Fitting a nanobody to a YdeI/OmpD-associated family protein

How does a binder grip a helical surface where nonpolar side chains lie among charged ones? It has to cover alanine, leucine and phenylalanine while leaving nearby aspartate, glutamate and lysine with either water or a polar partner. That is the problem posed by this site on a YdeI/OmpD-associated family protein from Sphingomonadales.

Target sequence: MTANAADPDFRHDTPDLFTAAFDGDPALKARWDALTDLSRNEYICWVTSANQQATVDKRFARLAEEVLEGKRRPCCWPGCPHRRETARNFIAP

Starting nanobody: QVQLVETGGGLVQPGGSLRLSCTASGFTDSTLLMTWYRQAPGKQRELVAVIFIKTDGTNYTDSVRGRFTISRDNTKNMVYLQMNSLKPEDTAVYYCNVDGNDSWGQGTQVTVSS

All structures and effects here are computed rather than measured, and rest on how a structure prediction model rates the interface. Residues are numbered sequentially along each chain, without an antibody numbering scheme. Each round makes one edit to the baseline, the best design so far, and is judged against it. CDR1, CDR2 and CDR3 are the nanobody's variable loops.

Round 1. What follows from G to R at position 100? This CDR3 glycine only grazes the target's A54, D57 and K58, and arginine adds a long, positive side chain. Result: The variant is a far poorer predicted binder, with no reliable placement on the target. Arginine could in principle pair with D57, but it may lack room or be repelled by K58.

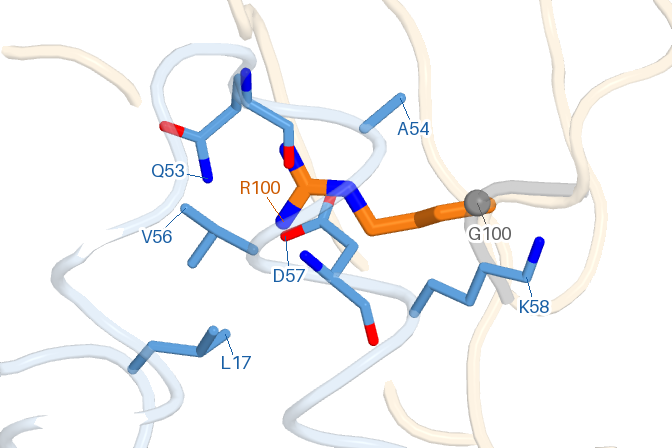
G to R at position 100, overlaid on the earlier pose near target A54, D57 and K58, with the old residue gray, the new one orange and the target's residues blue. Dashes in these pictures mark polar contacts in a single prediction; only those that persist from model to model count as bonds in the text.

Round 2. In CDR2, F52 rests against target L17, A20 and A21. How does the smaller nonpolar residue fare in F to V at position 52? Result: Predicted binding is greatly reduced, and the pose becomes uncertain. Valine is probably too short to cover the patch that the ring spans.

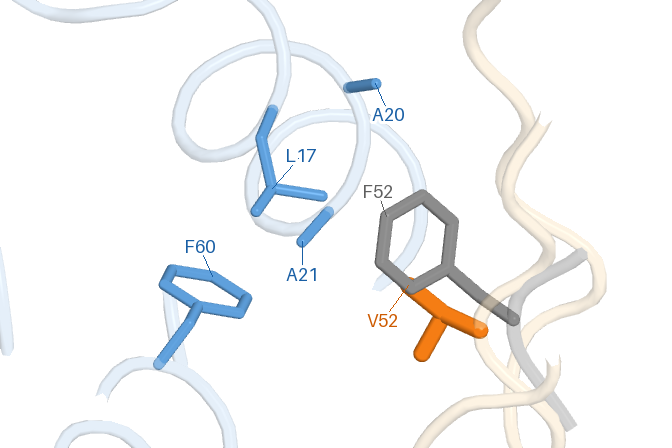
F to V at position 52, with target L17, A20, A21 and F60.

Round 3. L33 in CDR1 lies against the target's acidic D57. What happens when L to K at position 33 puts a positive charge there? Result: The design ranks far worse, and no dependable complex emerges. A plausible reason is that stripping water from lysine costs more than a nearby aspartate can repay.

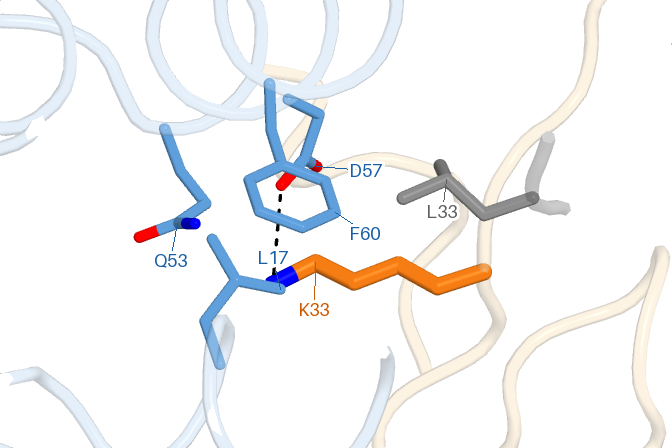
L to K at position 33, with target L17, Q53, D57 and F60.

Round 4. T35, also in CDR1, makes only faint contact with target D57. What does T to L at position 35 do? Result: The edit is computed to be strongly unfavorable, leaving the binder's position unsettled. Leucine is larger and lacks the hydroxyl, so it may crowd the aspartate while offering it no polar partner.

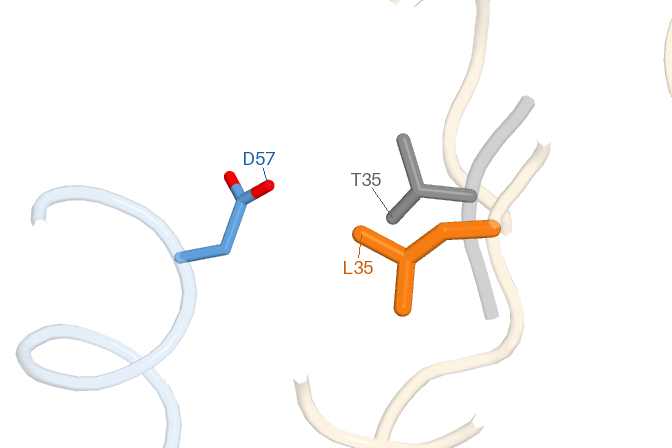
T to L at position 35, with target D57.

Round 5. D99 in CDR3 sits against target A61. What comes of D to E at position 99, which keeps the charge and adds a methylene? Result: This is a much poorer predicted binder, and its contacts cannot be read with confidence. Since the charge is the same, length or shape seems to matter here.

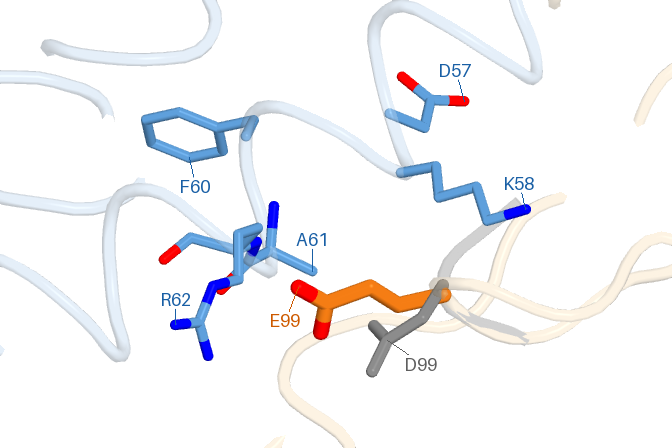
D to E at position 99, overlaid on the earlier pose near target D57, K58 and A61.

Round 6. How does a neutral aromatic ring fare where the binder's G100 skims target A54, D57 and K58? The edit is G to Y at position 100. Result: It ranks far worse, with no trustworthy pose. Tyrosine shares arginine's outcome without its charge, which points toward bulk or the loss of glycine's backbone freedom.

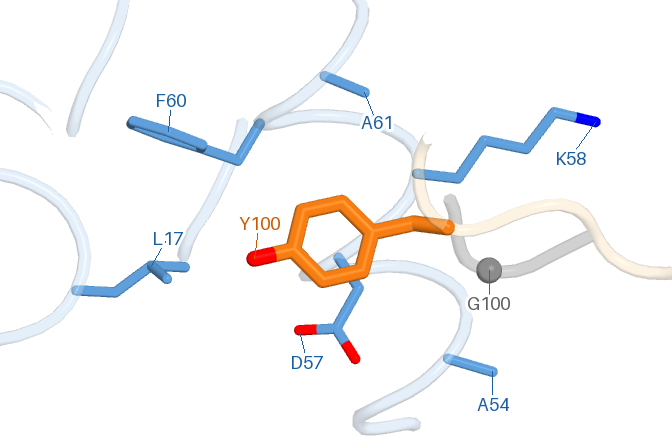
G to Y at position 100, with target A54, D57, K58 and A61.

Round 7. L32 in CDR1 meets the target's nonpolar F60, A61 and A64. What is the effect of shortening it, with L to V at position 32? Result: Predicted binding is improved, and V32 enters the baseline. Valine touches the same residues, so the contacts alone do not explain the gain. Its compact, less flexible side chain may settle more easily against the helix.

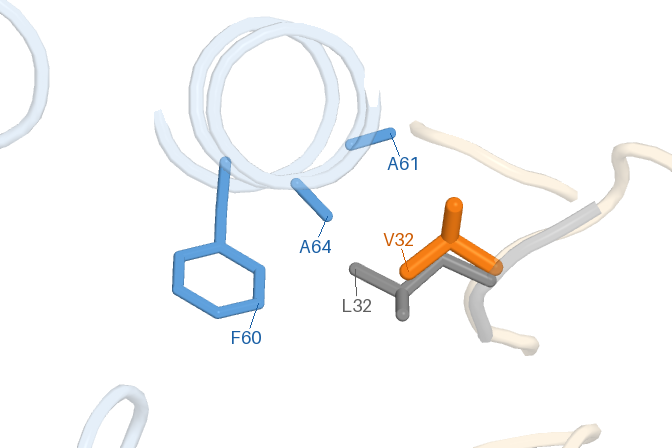
L to V at position 32, with target F60, A61 and A64.

Round 8. The binder's F52 now touches target F60 as well as L17, A20 and A21. What if F to D at position 52 swaps its ring for a carboxylate? Result: The variant is a far poorer predicted binder and cannot be placed reliably. Together with valine, this suggests that the patch needs broad nonpolar cover, which a small charged group cannot supply.

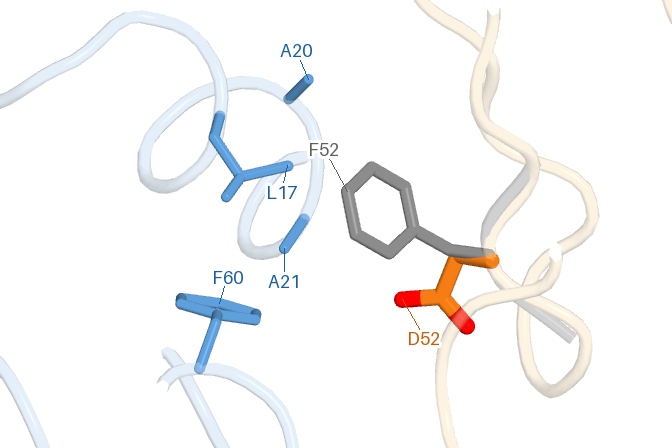
F to D at position 52, overlaid on the earlier pose near target L17, A20, A21 and F60.

Round 9. The binder's D99 leans on a nonpolar residue, target A61. How does D to F at position 99 turn out? Result: Predicted binding is sharply reduced, and no clear pose remains. The ring may be too large for the space, however well its chemistry matches alanine.

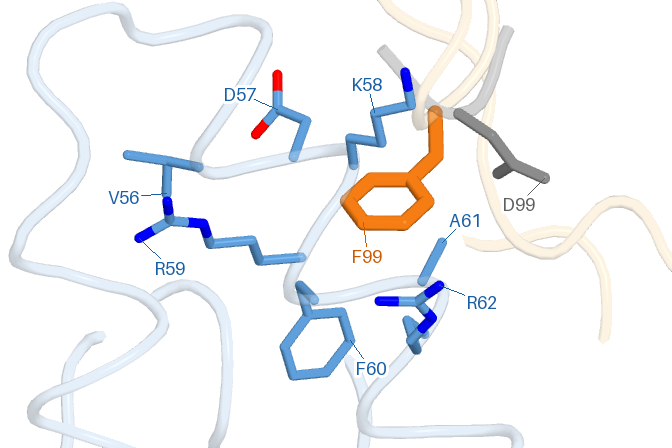
D to F at position 99, overlaid on the earlier pose near target K58, F60 and A61.

Round 10. What about a modest side chain in place of the CDR3 glycine that brushes target A54, D57 and K58? The edit is G to V at position 100. Result: It is computed to be highly unfavorable, with the complex left in doubt. Even valine may be too bulky, or its branching may restrict a bend that glycine allows.

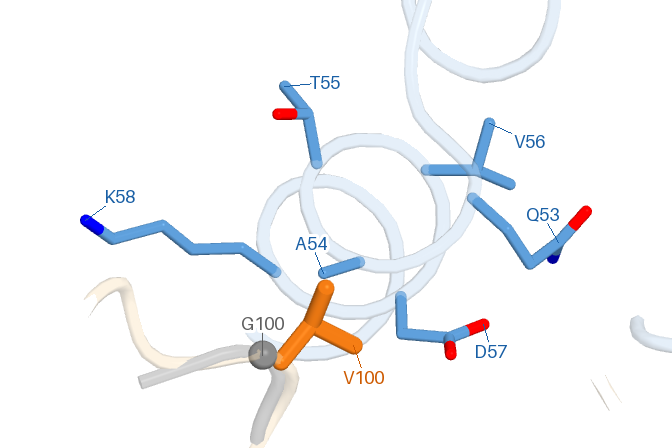
G to V at position 100, overlaid on the earlier pose near target A54, D57 and K58.

Round 11. K54 in CDR2 lies against D25, in a target loop, and forms a salt bridge with it. What does an uncharged side chain do here, with K to L at position 54? Result: The design ranks far worse and has no convincing pose. Loss of the charge pair is the likely cause, since leucine cannot satisfy a carboxylate.

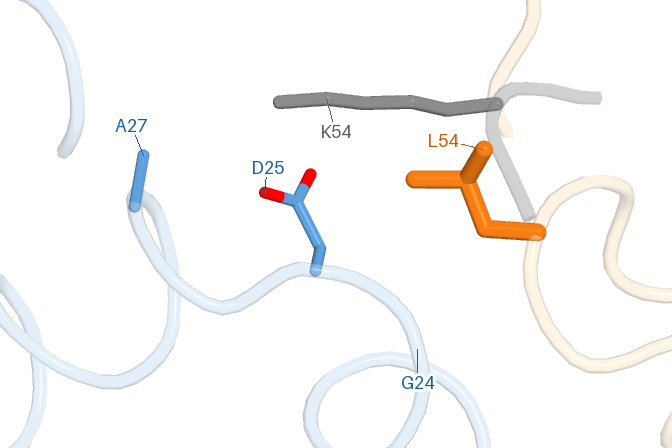
K to L at position 54, with target G24, D25 and A27.

Round 12. D to Q at position 99 replaces the binder's aspartate against target A61 with a longer, neutral amide. Which way does the prediction move? Result: Predicted binding is much reduced, and the new contacts are uncertain. Polarity alone apparently cannot substitute for aspartate.

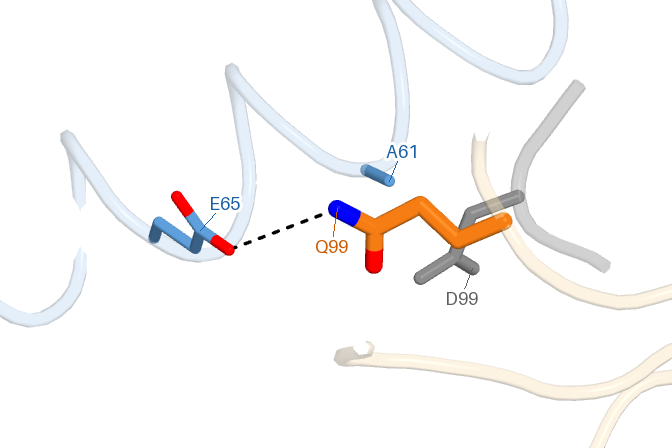
D to Q at position 99, with target A61 and E65.

Round 13. Suppose D to G at position 99 removes that same side chain from beside target A61. What then? Result: The variant ranks far worse, again without a settled pose. Crowding cannot account for glycine, so aspartate probably contributes something of its own, perhaps by holding CDR3 in shape.

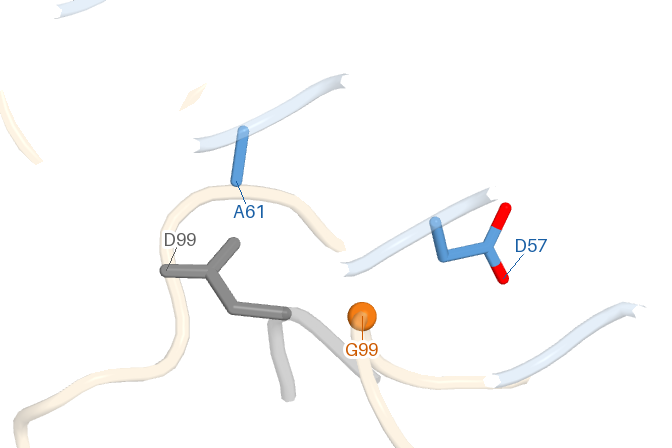
D to G at position 99, with target D57 and A61.

Round 14. The binder's K54 pairs with target D25. What follows from K to R at position 54, which spreads the positive charge over a broader group? Result: This is a better predicted binder, and R54 joins V32 in the baseline. Arginine keeps the salt bridge and also reaches target L68, which may explain the gain. Elsewhere, the binder's D99 now lies near target E65, a potentially repulsive pairing of like charges.

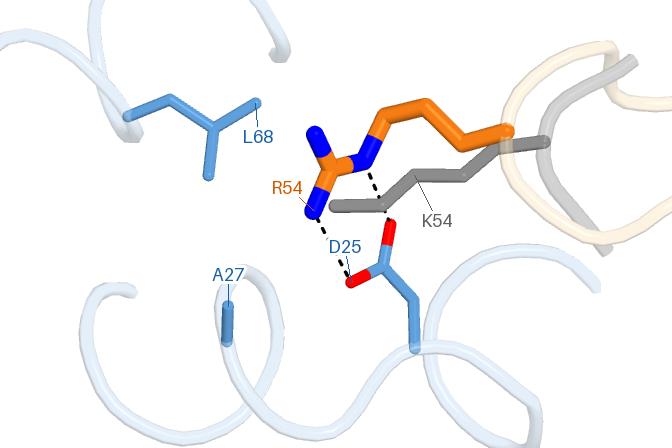
K to R at position 54, with target D25, A27 and L68.

Round 15. T58 in CDR2 just reaches target A20. What does a longer, flexible side chain bring in T to M at position 58? Result: Predicted binding is essentially unchanged, and the baseline keeps threonine. Methionine makes no consistent contact with the target, suggesting that this position adds little to the interface.

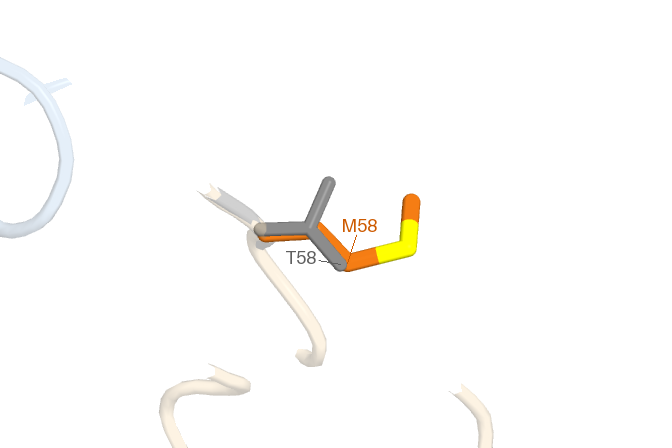
T to M at position 58, with no target residue close enough to be drawn.

Round 16. The binder's G100 now lightly touches target A54 and K58. How does G to W at position 100, with its broad indole ring, compare? Result: The edit is computed to be very unfavorable and yields no credible pose. As with the other replacements here, limited room or a need for glycine's flexibility could be responsible.

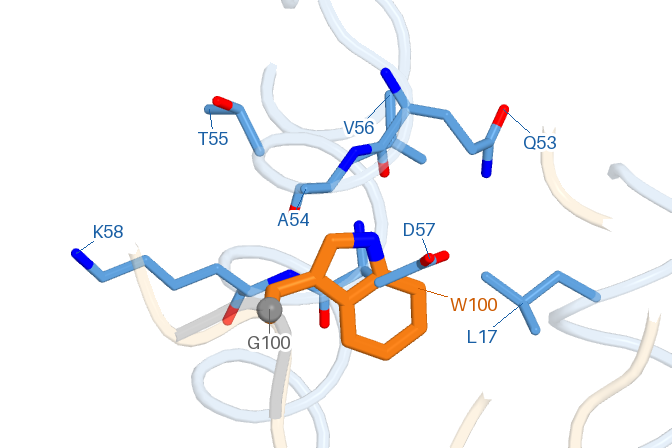
G to W at position 100, overlaid on the earlier pose near target A54, D57 and K58.

Round 17. N59 in CDR2 rests on target A20. What does the same indole do here, in N to W at position 59? Result: The design ranks better, and W59 is carried forward with V32 and R54. Tryptophan keeps the contact with A20 and adds target L17. It probably helps by covering more of the nonpolar patch that the binder's F52 also uses.

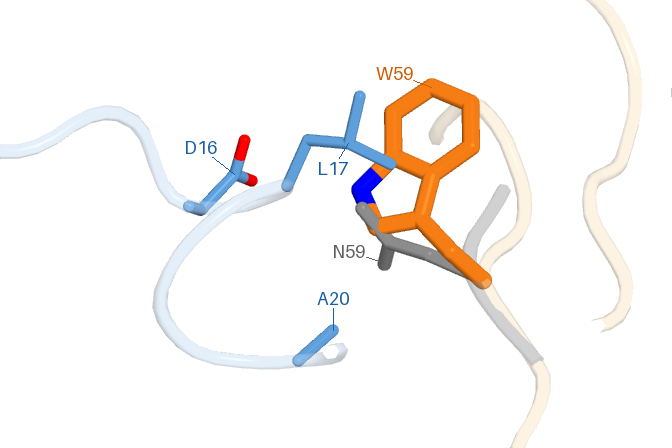
N to W at position 59, with target D16, L17 and A20.

Round 18. The binder's R54 touches target D25 and L68, forming a salt bridge with the aspartate. With W59 present, what does R to K at position 54 do? Result: Predicted binding is greatly reduced, and the pose is no longer dependable. Losing the reach to L68 may contribute. Yet earlier baselines hold their pose with lysine, so the contacts do not explain the size of the drop.

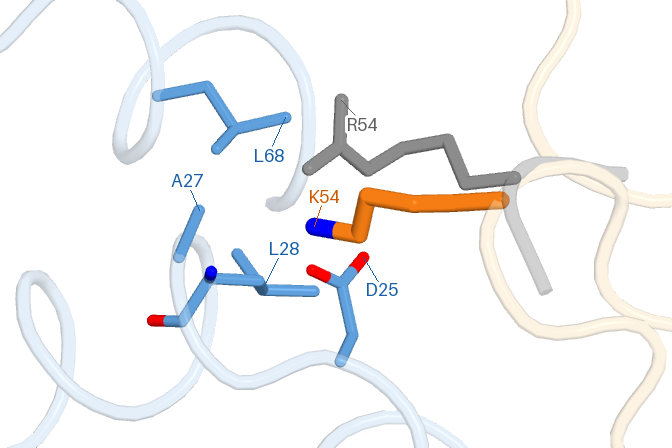
R to K at position 54, overlaid on the earlier pose near target D25, A27, L28 and L68.

The best design is the one from round 17, combining L to V at position 32, K to R at position 54 and N to W at position 59. It is a far better predicted binder than the starting nanobody, and its interface is modelled with confidence.

Final sequence: QVQLVETGGGLVQPGGSLRLSCTASGFTDSTVLMTWYRQAPGKQRELVAVIFIRTDGTWYTDSVRGRFTISRDNTKNMVYLQMNSLKPEDTAVYYCNVDGNDSWGQGTQVTVSS

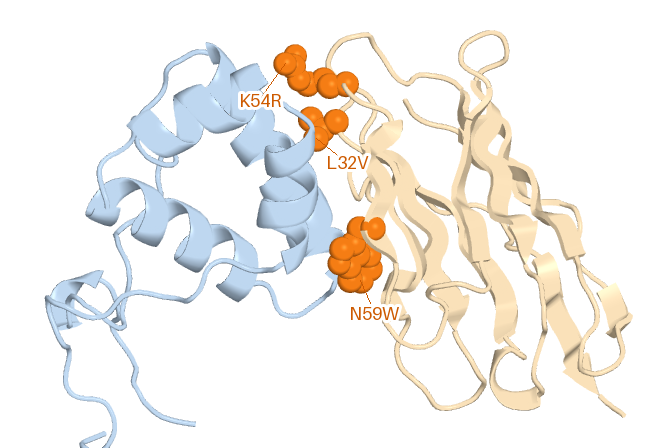
The whole final complex, with the target pale blue, the binder pale orange and the side chains that differ from the start as orange spheres.

What, then, does this target want from a binder? The predictions favor large aromatic side chains over its nonpolar patch: binder F52 on target L17, A20 and A21, and binder W59 on L17 and A20, with the binder's V50 alongside. They favor compact valine at position 32 against target A61 and A64, leucine at 33 against target F60, and arginine at 54 to pair with target D25 and reach L68.

Other modelled contacts go untested by any edit. Binder Y37 hydrogen-bonds to target D57, binder D102 forms a salt bridge with target K58, and binder T55 rests on target G24 and D25. The framework's L47 and W104 cover target Q53 and A54, respectively.

The predictions also favor keeping the binder's D99, despite the nearby target E65, and its G100, since every replacement tried at either position ranks far worse. They argue against a small or acidic residue at 52, leucine or a return to lysine at 54, lysine at 33 and leucine at 35. Added bulk is favored at 59, where it meets nonpolar target surface, and makes no clear difference at 58, where it finds no steady partner.